# Side-chain requirements of a minibinder against a Cyanobium DUF1818 protein

A binder at this site has to pair with an exposed β-strand edge while accommodating glutamates, arginines and hydrophobic side chains that lie close together. The target is a DUF1818 family protein from an unclassified Cyanobium. Nothing here has been assayed: all structures and all effects on binding are model predictions.

Target sequence: MEVHEGPGWRLCLDPGRGSFPVLLGGEGWAVELQADEARALAEGCCRLADELAELADRLMPEEEVSLELERGSLWLELEGRPQAWRLRFVLTPGAAARGVEAGWSEVASQSVVAALRQGLAFRADRAWP

Starting binder, 63 residues: DAIRVRLTFKPRNAPRLLAFLERELARLERTDREGYRRLRRVYERVLEKAARGEGATVTFFIG

Structure prediction before any mutation:
Amino acid sequence: MEVHEGPGWRLCLDPGRGSFPVLLGGEGWAVELQADEARALAEGCCRLADELAELADRLMPEEEVSLELERGSLWLELEGRPQAWRLRFVLTPGAAARGVEAGWSEVASQSVVAALRQGLAFRADRAWP
Amino acid sequence: DAIRVRLTFKPRNAPRLLAFLERELARLERTDREGYRRLRRVYERVLEKAARGEGATVTFFIG
């Protein structure tokens, strides 16, 4: 079991938890995710952060930007300014699963991406939960 | 799996935005003809607004 947390966010990776090995939390919310849901969310968040970093070389600090990604049952948004942005997501799984809409503060969003990168990299020699 | 970008730019930033779009256009010209045409229209709008000393909100796709 791995626990990553800070003000306004939490990521717990527990392969022994069965069908929902990932706990993801923000301010006032937490959700348990299936392995494939967690992977999609982690890859998407990192990709949005990477694309923003590329755009940041072309933006003034005060310019507002929104990046959206849709991938299967997952919708992701990164919104804000190059140096201060927030992530949010909507997960609309099939009939047997529950839906989720959640997000993080500006500070927590950058920390969440850092934690997700570490989780993906650490699990490179094993499947992400 | 395209990323949809929405951006509000100020006139003084238009040259930097145009440079970014030019790079994306060059990439798309070789890989995605329809995407190229769509982004070309965005590029032309930015150019037009910049010529008037105006900003705008633009939407486009990358990836």

The binder's first strand pairs with the target through backbone hydrogen bonds from R4, R6 and T8 to target E68, S66 and E64. Its first helix lies against the target segment from L55 to E63. Each candidate is built on and compared with the reference, the best design so far, which is initially the starting binder.

## V5S and K10A

Binder V5, in the first strand, grazes target L55, V65, S66 and L67, while K10, in the following loop, hydrogen-bonds to target E63 through its backbone. With both substitutions, computed binding goes down sharply. A10 keeps the backbone bond, but S5 no longer reaches L55 or V65, and binder R16 loses its bond to the target D57 backbone. A hydroxyl may be poorly suited to these largely nonpolar surroundings, although neither substitution is tested alone.

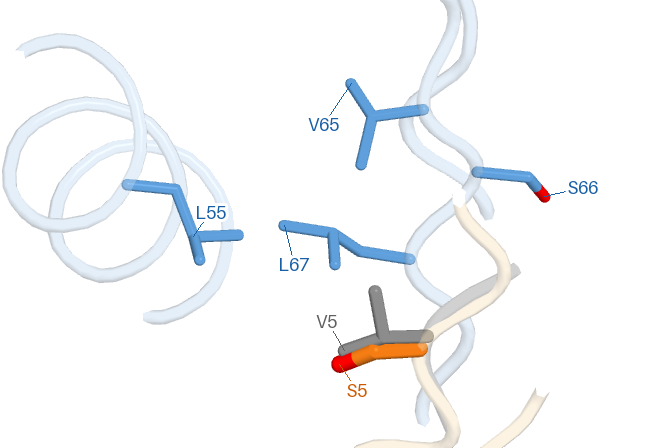
V5S beside target L55, V65, S66 and L67, with the old side chain gray, the new one orange and target residues blue. Dashes in these pictures mark polar contacts in a single prediction; only those that persist from model to model count as bonds in the text.

## D1S

Serine replaces the binder's N-terminal aspartate, which forms a salt bridge and a backbone hydrogen bond with target R47. The substitution is predicted to be neutral, and the reference stays. S1 keeps the backbone bond and exchanges the salt bridge for a hydrogen bond to the target E70 backbone, which may offset the loss.

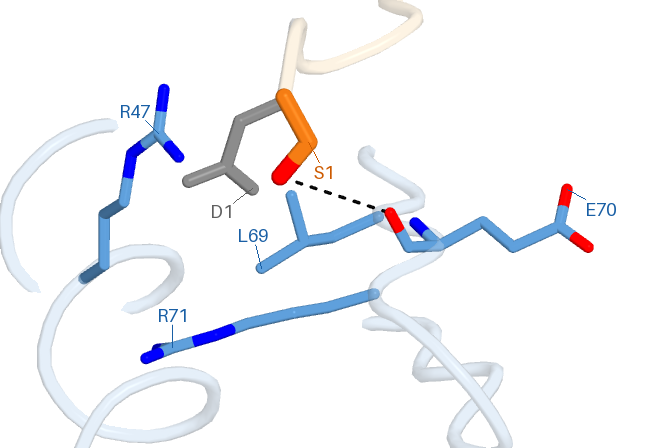
D1S with target R47, L69, E70 and R71.

## R4E and F9D

In the binder's first strand, R4 makes both a backbone bond and a salt bridge with target E68, and F9 only brushes target E63. Predicted binding is greatly reduced for this candidate. E4 now sits near E68 and D9 near E63, while binder K10 and R16 lose their target contacts. Repulsion between carboxylates is a likely contributor, but the share of each substitution is unknown.

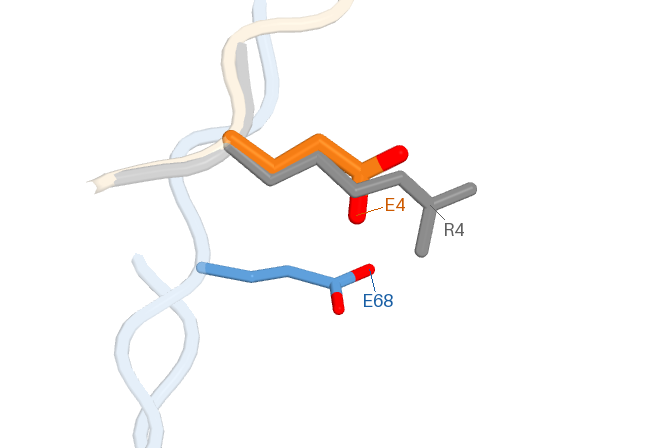
R4E opposite target E68.

## D1E

This substitution lengthens the binder's terminal aspartate, the partner of target R47, by one methylene group. Computed binding goes up, and the candidate becomes the reference. E1 retains the interactions with R47 and adds a salt bridge to target R71. The extra reach probably lets the carboxylate engage both arginines.

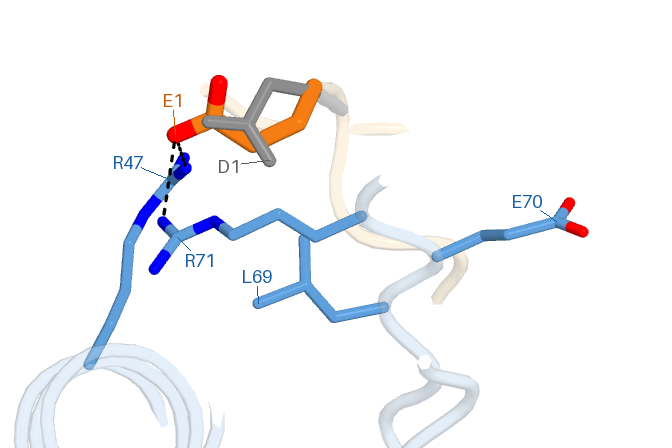
D1E among target R47, L69, E70 and R71.

## F9I

Isoleucine replaces binder F9, a strand residue in only marginal contact with target E63. The change is predicted to be deleterious. I9 packs more closely against E63, so the contacts do not explain the result. The phenyl ring may instead support the binder's own fold.

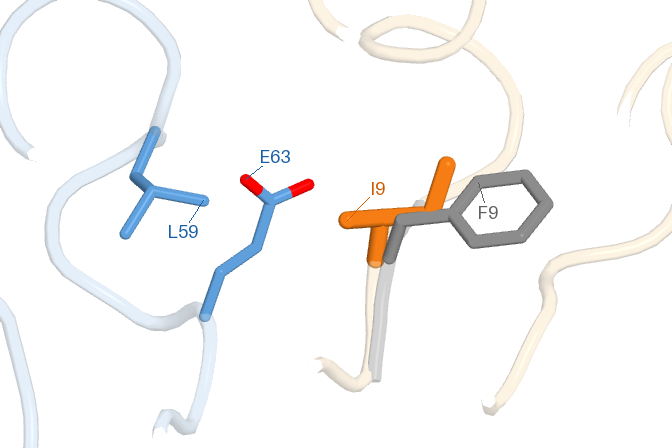
F9I near target L59 and E63.

## R4Y

In the current reference, binder R4 contacts target E68 through backbone pairing alone. A tyrosine here is expected to reduce affinity. Y4 preserves the pairing and rests against E68, but binder E1 loses its backbone bond to target R47. A positive charge may suit this acidic neighbor even without a steady salt bridge.

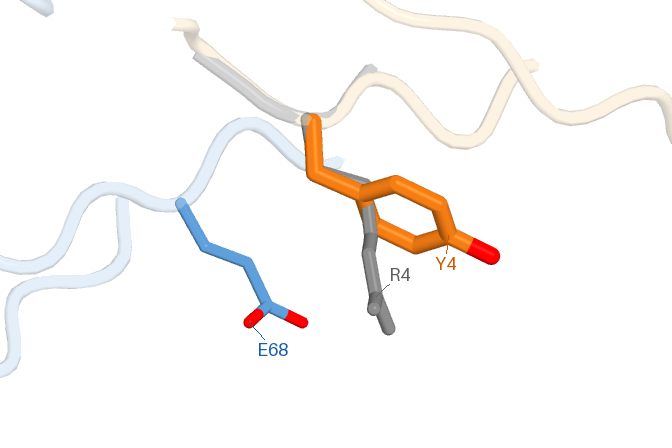
R4Y alongside target E68.

## L7A

Binder L7, in the paired strand, packs against target L59. When it is trimmed to alanine, predicted binding is reduced. A7 falls short of L59 and only skims target E64 and V65, which suggests that the leucine supplies useful hydrophobic burial.

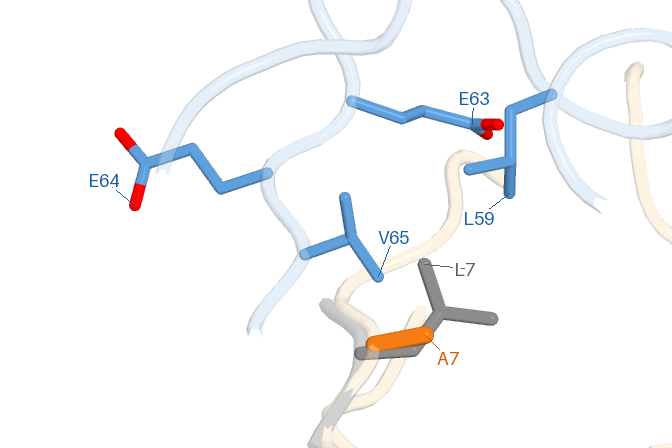
L7A with target L59, E63, E64 and V65.

## F20Q

Binder F20 projects from the first helix onto target L55 and R58. The glutamine candidate is inferior by the score. Q20 still lies against R58 but loses L55. Although binder R16 gains contact with target M60, the hydrogen bonds from binder K10 to target E63 and from binder N13 to the target R58 backbone disappear. A polar amide probably covers L55 less well than an aromatic ring.

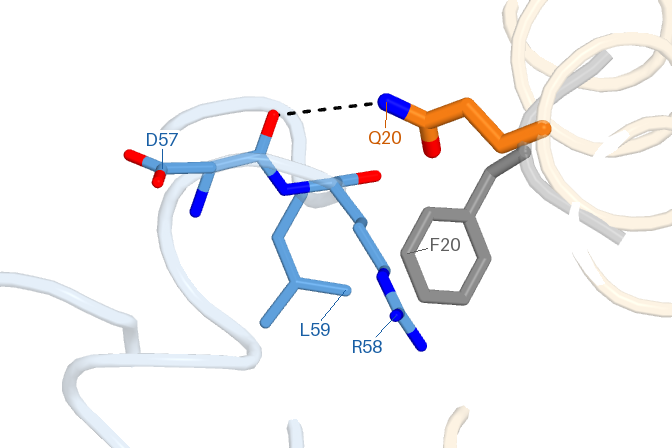
F20Q near target D57, R58 and L59, with the old binder superimposed on the new pose.

## E1V and L7K

Binder E1 bridges target R47 and R71, and L7 lies against target L59. Together, valine and lysine at these positions are predicted to be deleterious. V1 touches R71 but cannot form salt bridges. K7 keeps contact with L59 and pairs with target E63, yet the backbone bond between binder T8 and target E64 is lost, as is the N13 bond to target R58. The new ion pair apparently does not compensate for these losses, though the two substitutions cannot be separated.

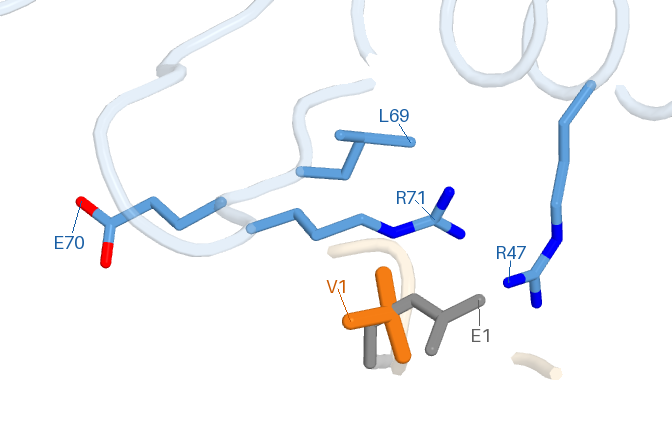
E1V beside target R47, L69, E70 and R71.

## R16H

Histidine replaces binder R16, a first-helix residue resting against target R58. Computed binding goes down. H16 maintains that contact, but binder N13 no longer hydrogen-bonds to the R58 backbone. The shorter, stiffer side chain may alter how the helix is seated.

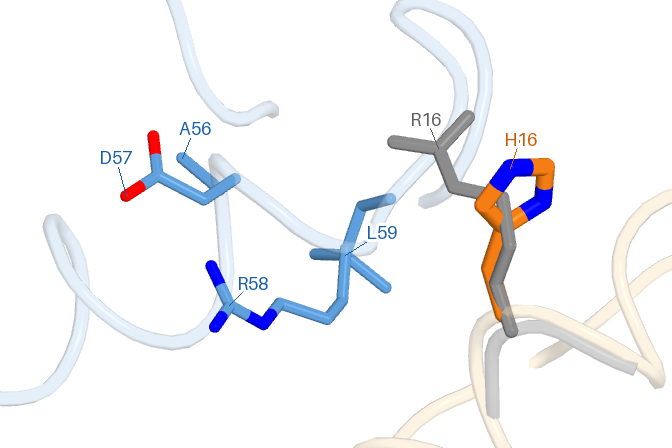
R16H facing target A56, D57, R58 and L59.

## N13Q and A19Q

Both positions lie in the binder's first helix. N13 touches target M60 and E63 and hydrogen-bonds to E63 and the R58 backbone, whereas A19 has no persistent target contact. The pair is expected to reduce affinity. Q13 keeps the packing without the hydrogen bonds, and Q19 gains no partner. Glutamine may be too long to position the amide at 13, although an effect of A19Q is not excluded.

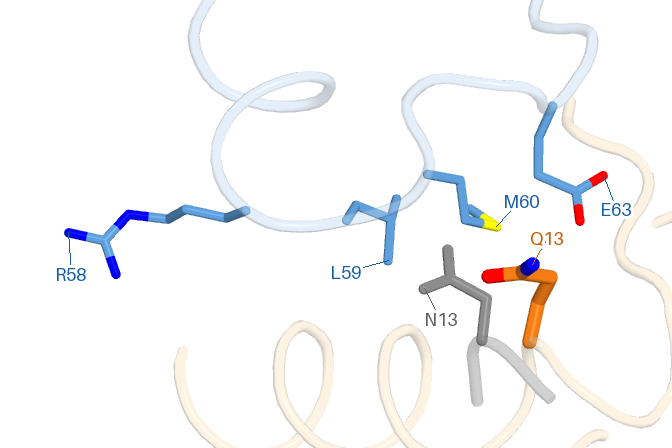
N13Q with target R58, L59, M60 and E63.

## L7I and R16I

Isoleucines replace binder L7, which contacts target L59, and R16, which contacts target R58. Predicted binding is reduced. Both retain their partners, I7 adds target V65, I16 adds target M60, and binder N13 gains a hydrogen bond to target E62. However, binder K10 loses its bond to E63 and N13 its bond to the R58 backbone, so the added packing may come at the expense of polar geometry.

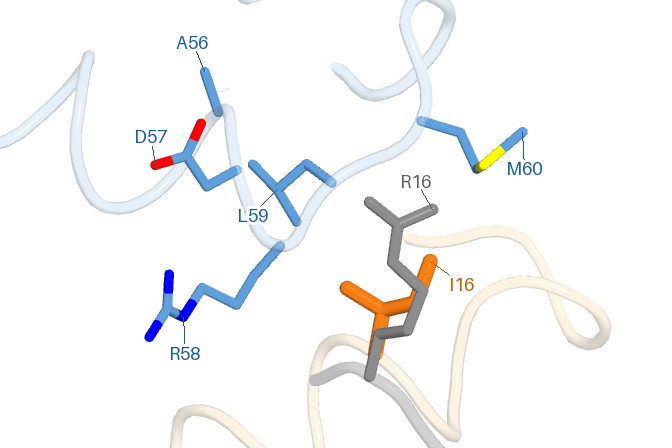
R16I near target A56, D57, R58, L59 and M60.

## F9L and R12Q

Binder F9 grazes target E63, and R12, in the first helix, lies against target M60. This candidate is inferior to the reference by the score. L9 makes the same faint contact, while Q12 has no stable target partner. Either the lost M60 packing or the missing phenyl ring could be responsible.

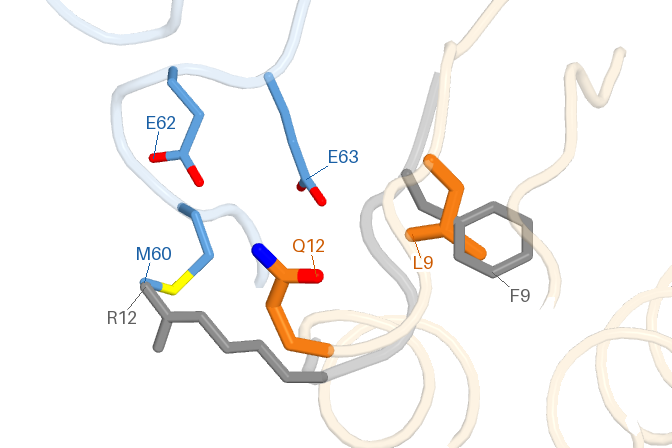
R12Q and F9L with target M60, E62 and E63.

## F9S

A small polar residue now replaces binder F9 at its glancing contact with target E63. Computed binding goes down, even though S9 forms a hydrogen bond to E63. As with isoleucine, a gain in direct contact does not make up for the ring, consistent with a structural role for F9.

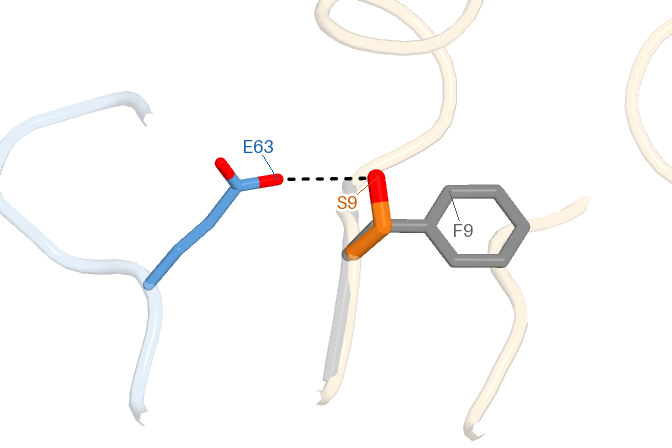
F9S next to target E63.

## R4K and K10L

Binder R4 pairs with the target E68 backbone, and loop residue K10 touches target E62 while its backbone bonds to E63. The substitutions are expected to enhance affinity, and both join E1 in the new reference. K4 adds packing against E68, and L10 spreads over target M60, E62 and E63. Both keep their backbone bonds, although E1 loses its own to target R47. Closer packing with a positive charge retained at position 4 may explain the gain, but neither substitution can be credited alone.

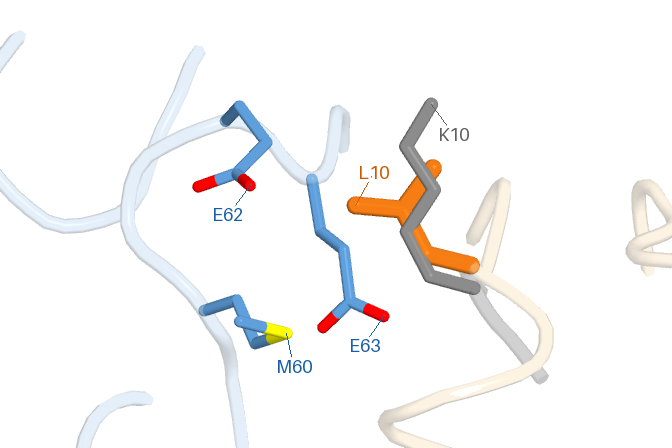
K10L against target M60, E62 and E63.

## V5I and F9Y

These substitutions enlarge two binder strand residues with only light contacts, V5 to target L55, V65, S66 and L67, and F9 to target E63. The combination is predicted to be deleterious. Contacts at both positions are unchanged, and binder E1 regains its backbone bond to target R47, so the interface offers no explanation. Crowding within the binder is one possibility.

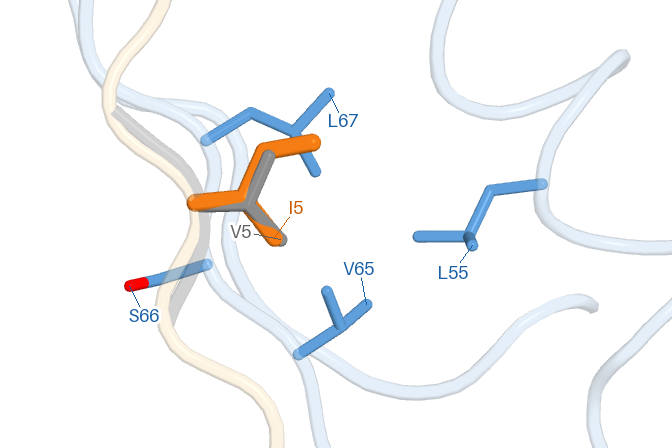
V5I beside target L55, V65, S66 and L67.

## L10V and R23W

Binder L10 covers target M60, E62 and E63, while R23, in the first helix, holds a positive charge near target R58. Predicted binding is improved, and both substitutions are kept. V10 retains only the packing and backbone bond with E63, and W23 makes no lasting target contact. Relief of repulsion between the arginines is a plausible cause, although the valine may also contribute.

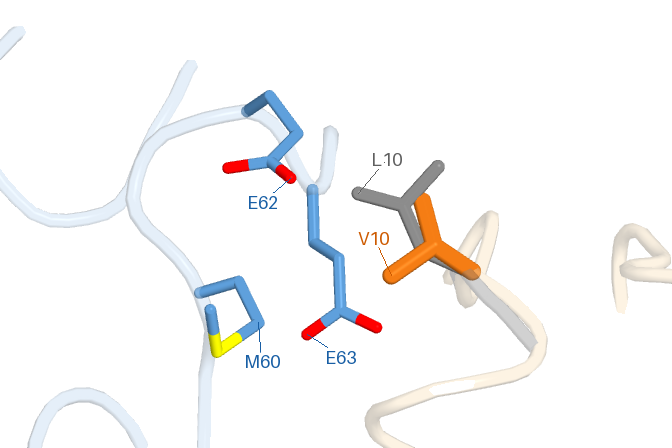
L10V with target M60, E62 and E63.

## The final design

The best design overall carries D1E, R4K, K10V and R23W. It is far superior to the starting binder by the score, and its interface is predicted with confidence.

Final sequence: EAIKVRLTFVPRNAPRLLAFLEWELARLERTDREGYRRLRRVYERVLEKAARGEGATVTFFIG

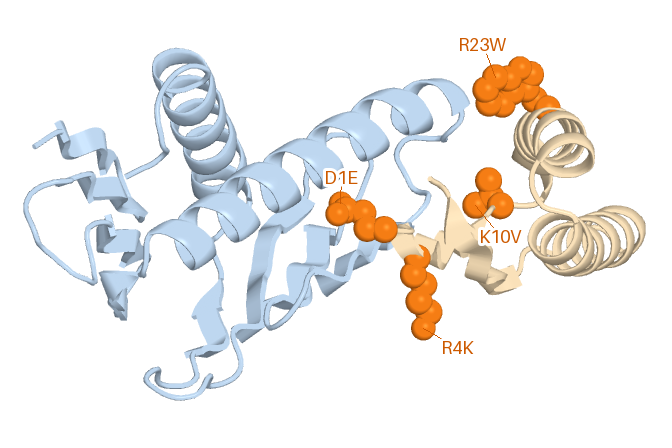
The final complex, with the target pale blue, the binder pale orange and side chains that differ from the start as orange spheres.

## What the target asks of a binder

The predictions favor a strand whose positions 4, 6 and 8 pair with the backbone of target E68, S66 and E64, flanked by hydrophobic side chains. Binder L7 covers target L59 and V65, and F20 covers L55 and R58. Binder I3 lies against target R47, L48, E51 and L67, and I62 against E51, although neither is varied.

The favored charges complement the local surface: glutamate at binder position 1 to reach target R47 and R71, a cation at 4 beside E68, and possibly an uncharged residue at 23 near R58. Around the target segment from D57 to E63, the preferred design has an aliphatic residue at 10, asparagine at 13 and arginines at 12 and 16. The evidence for positions 10, 12, 13 and 23 comes only from paired substitutions.

The predictions disfavor placing acids beside target E63 and E68, truncating binder L7 and making position 20 polar. They also favor leaving binder F9, and more tentatively V5, in place despite their faint target contacts. Extra packing or a new ion pair appears to be a poor trade when it displaces existing hydrogen bonds involving either backbone.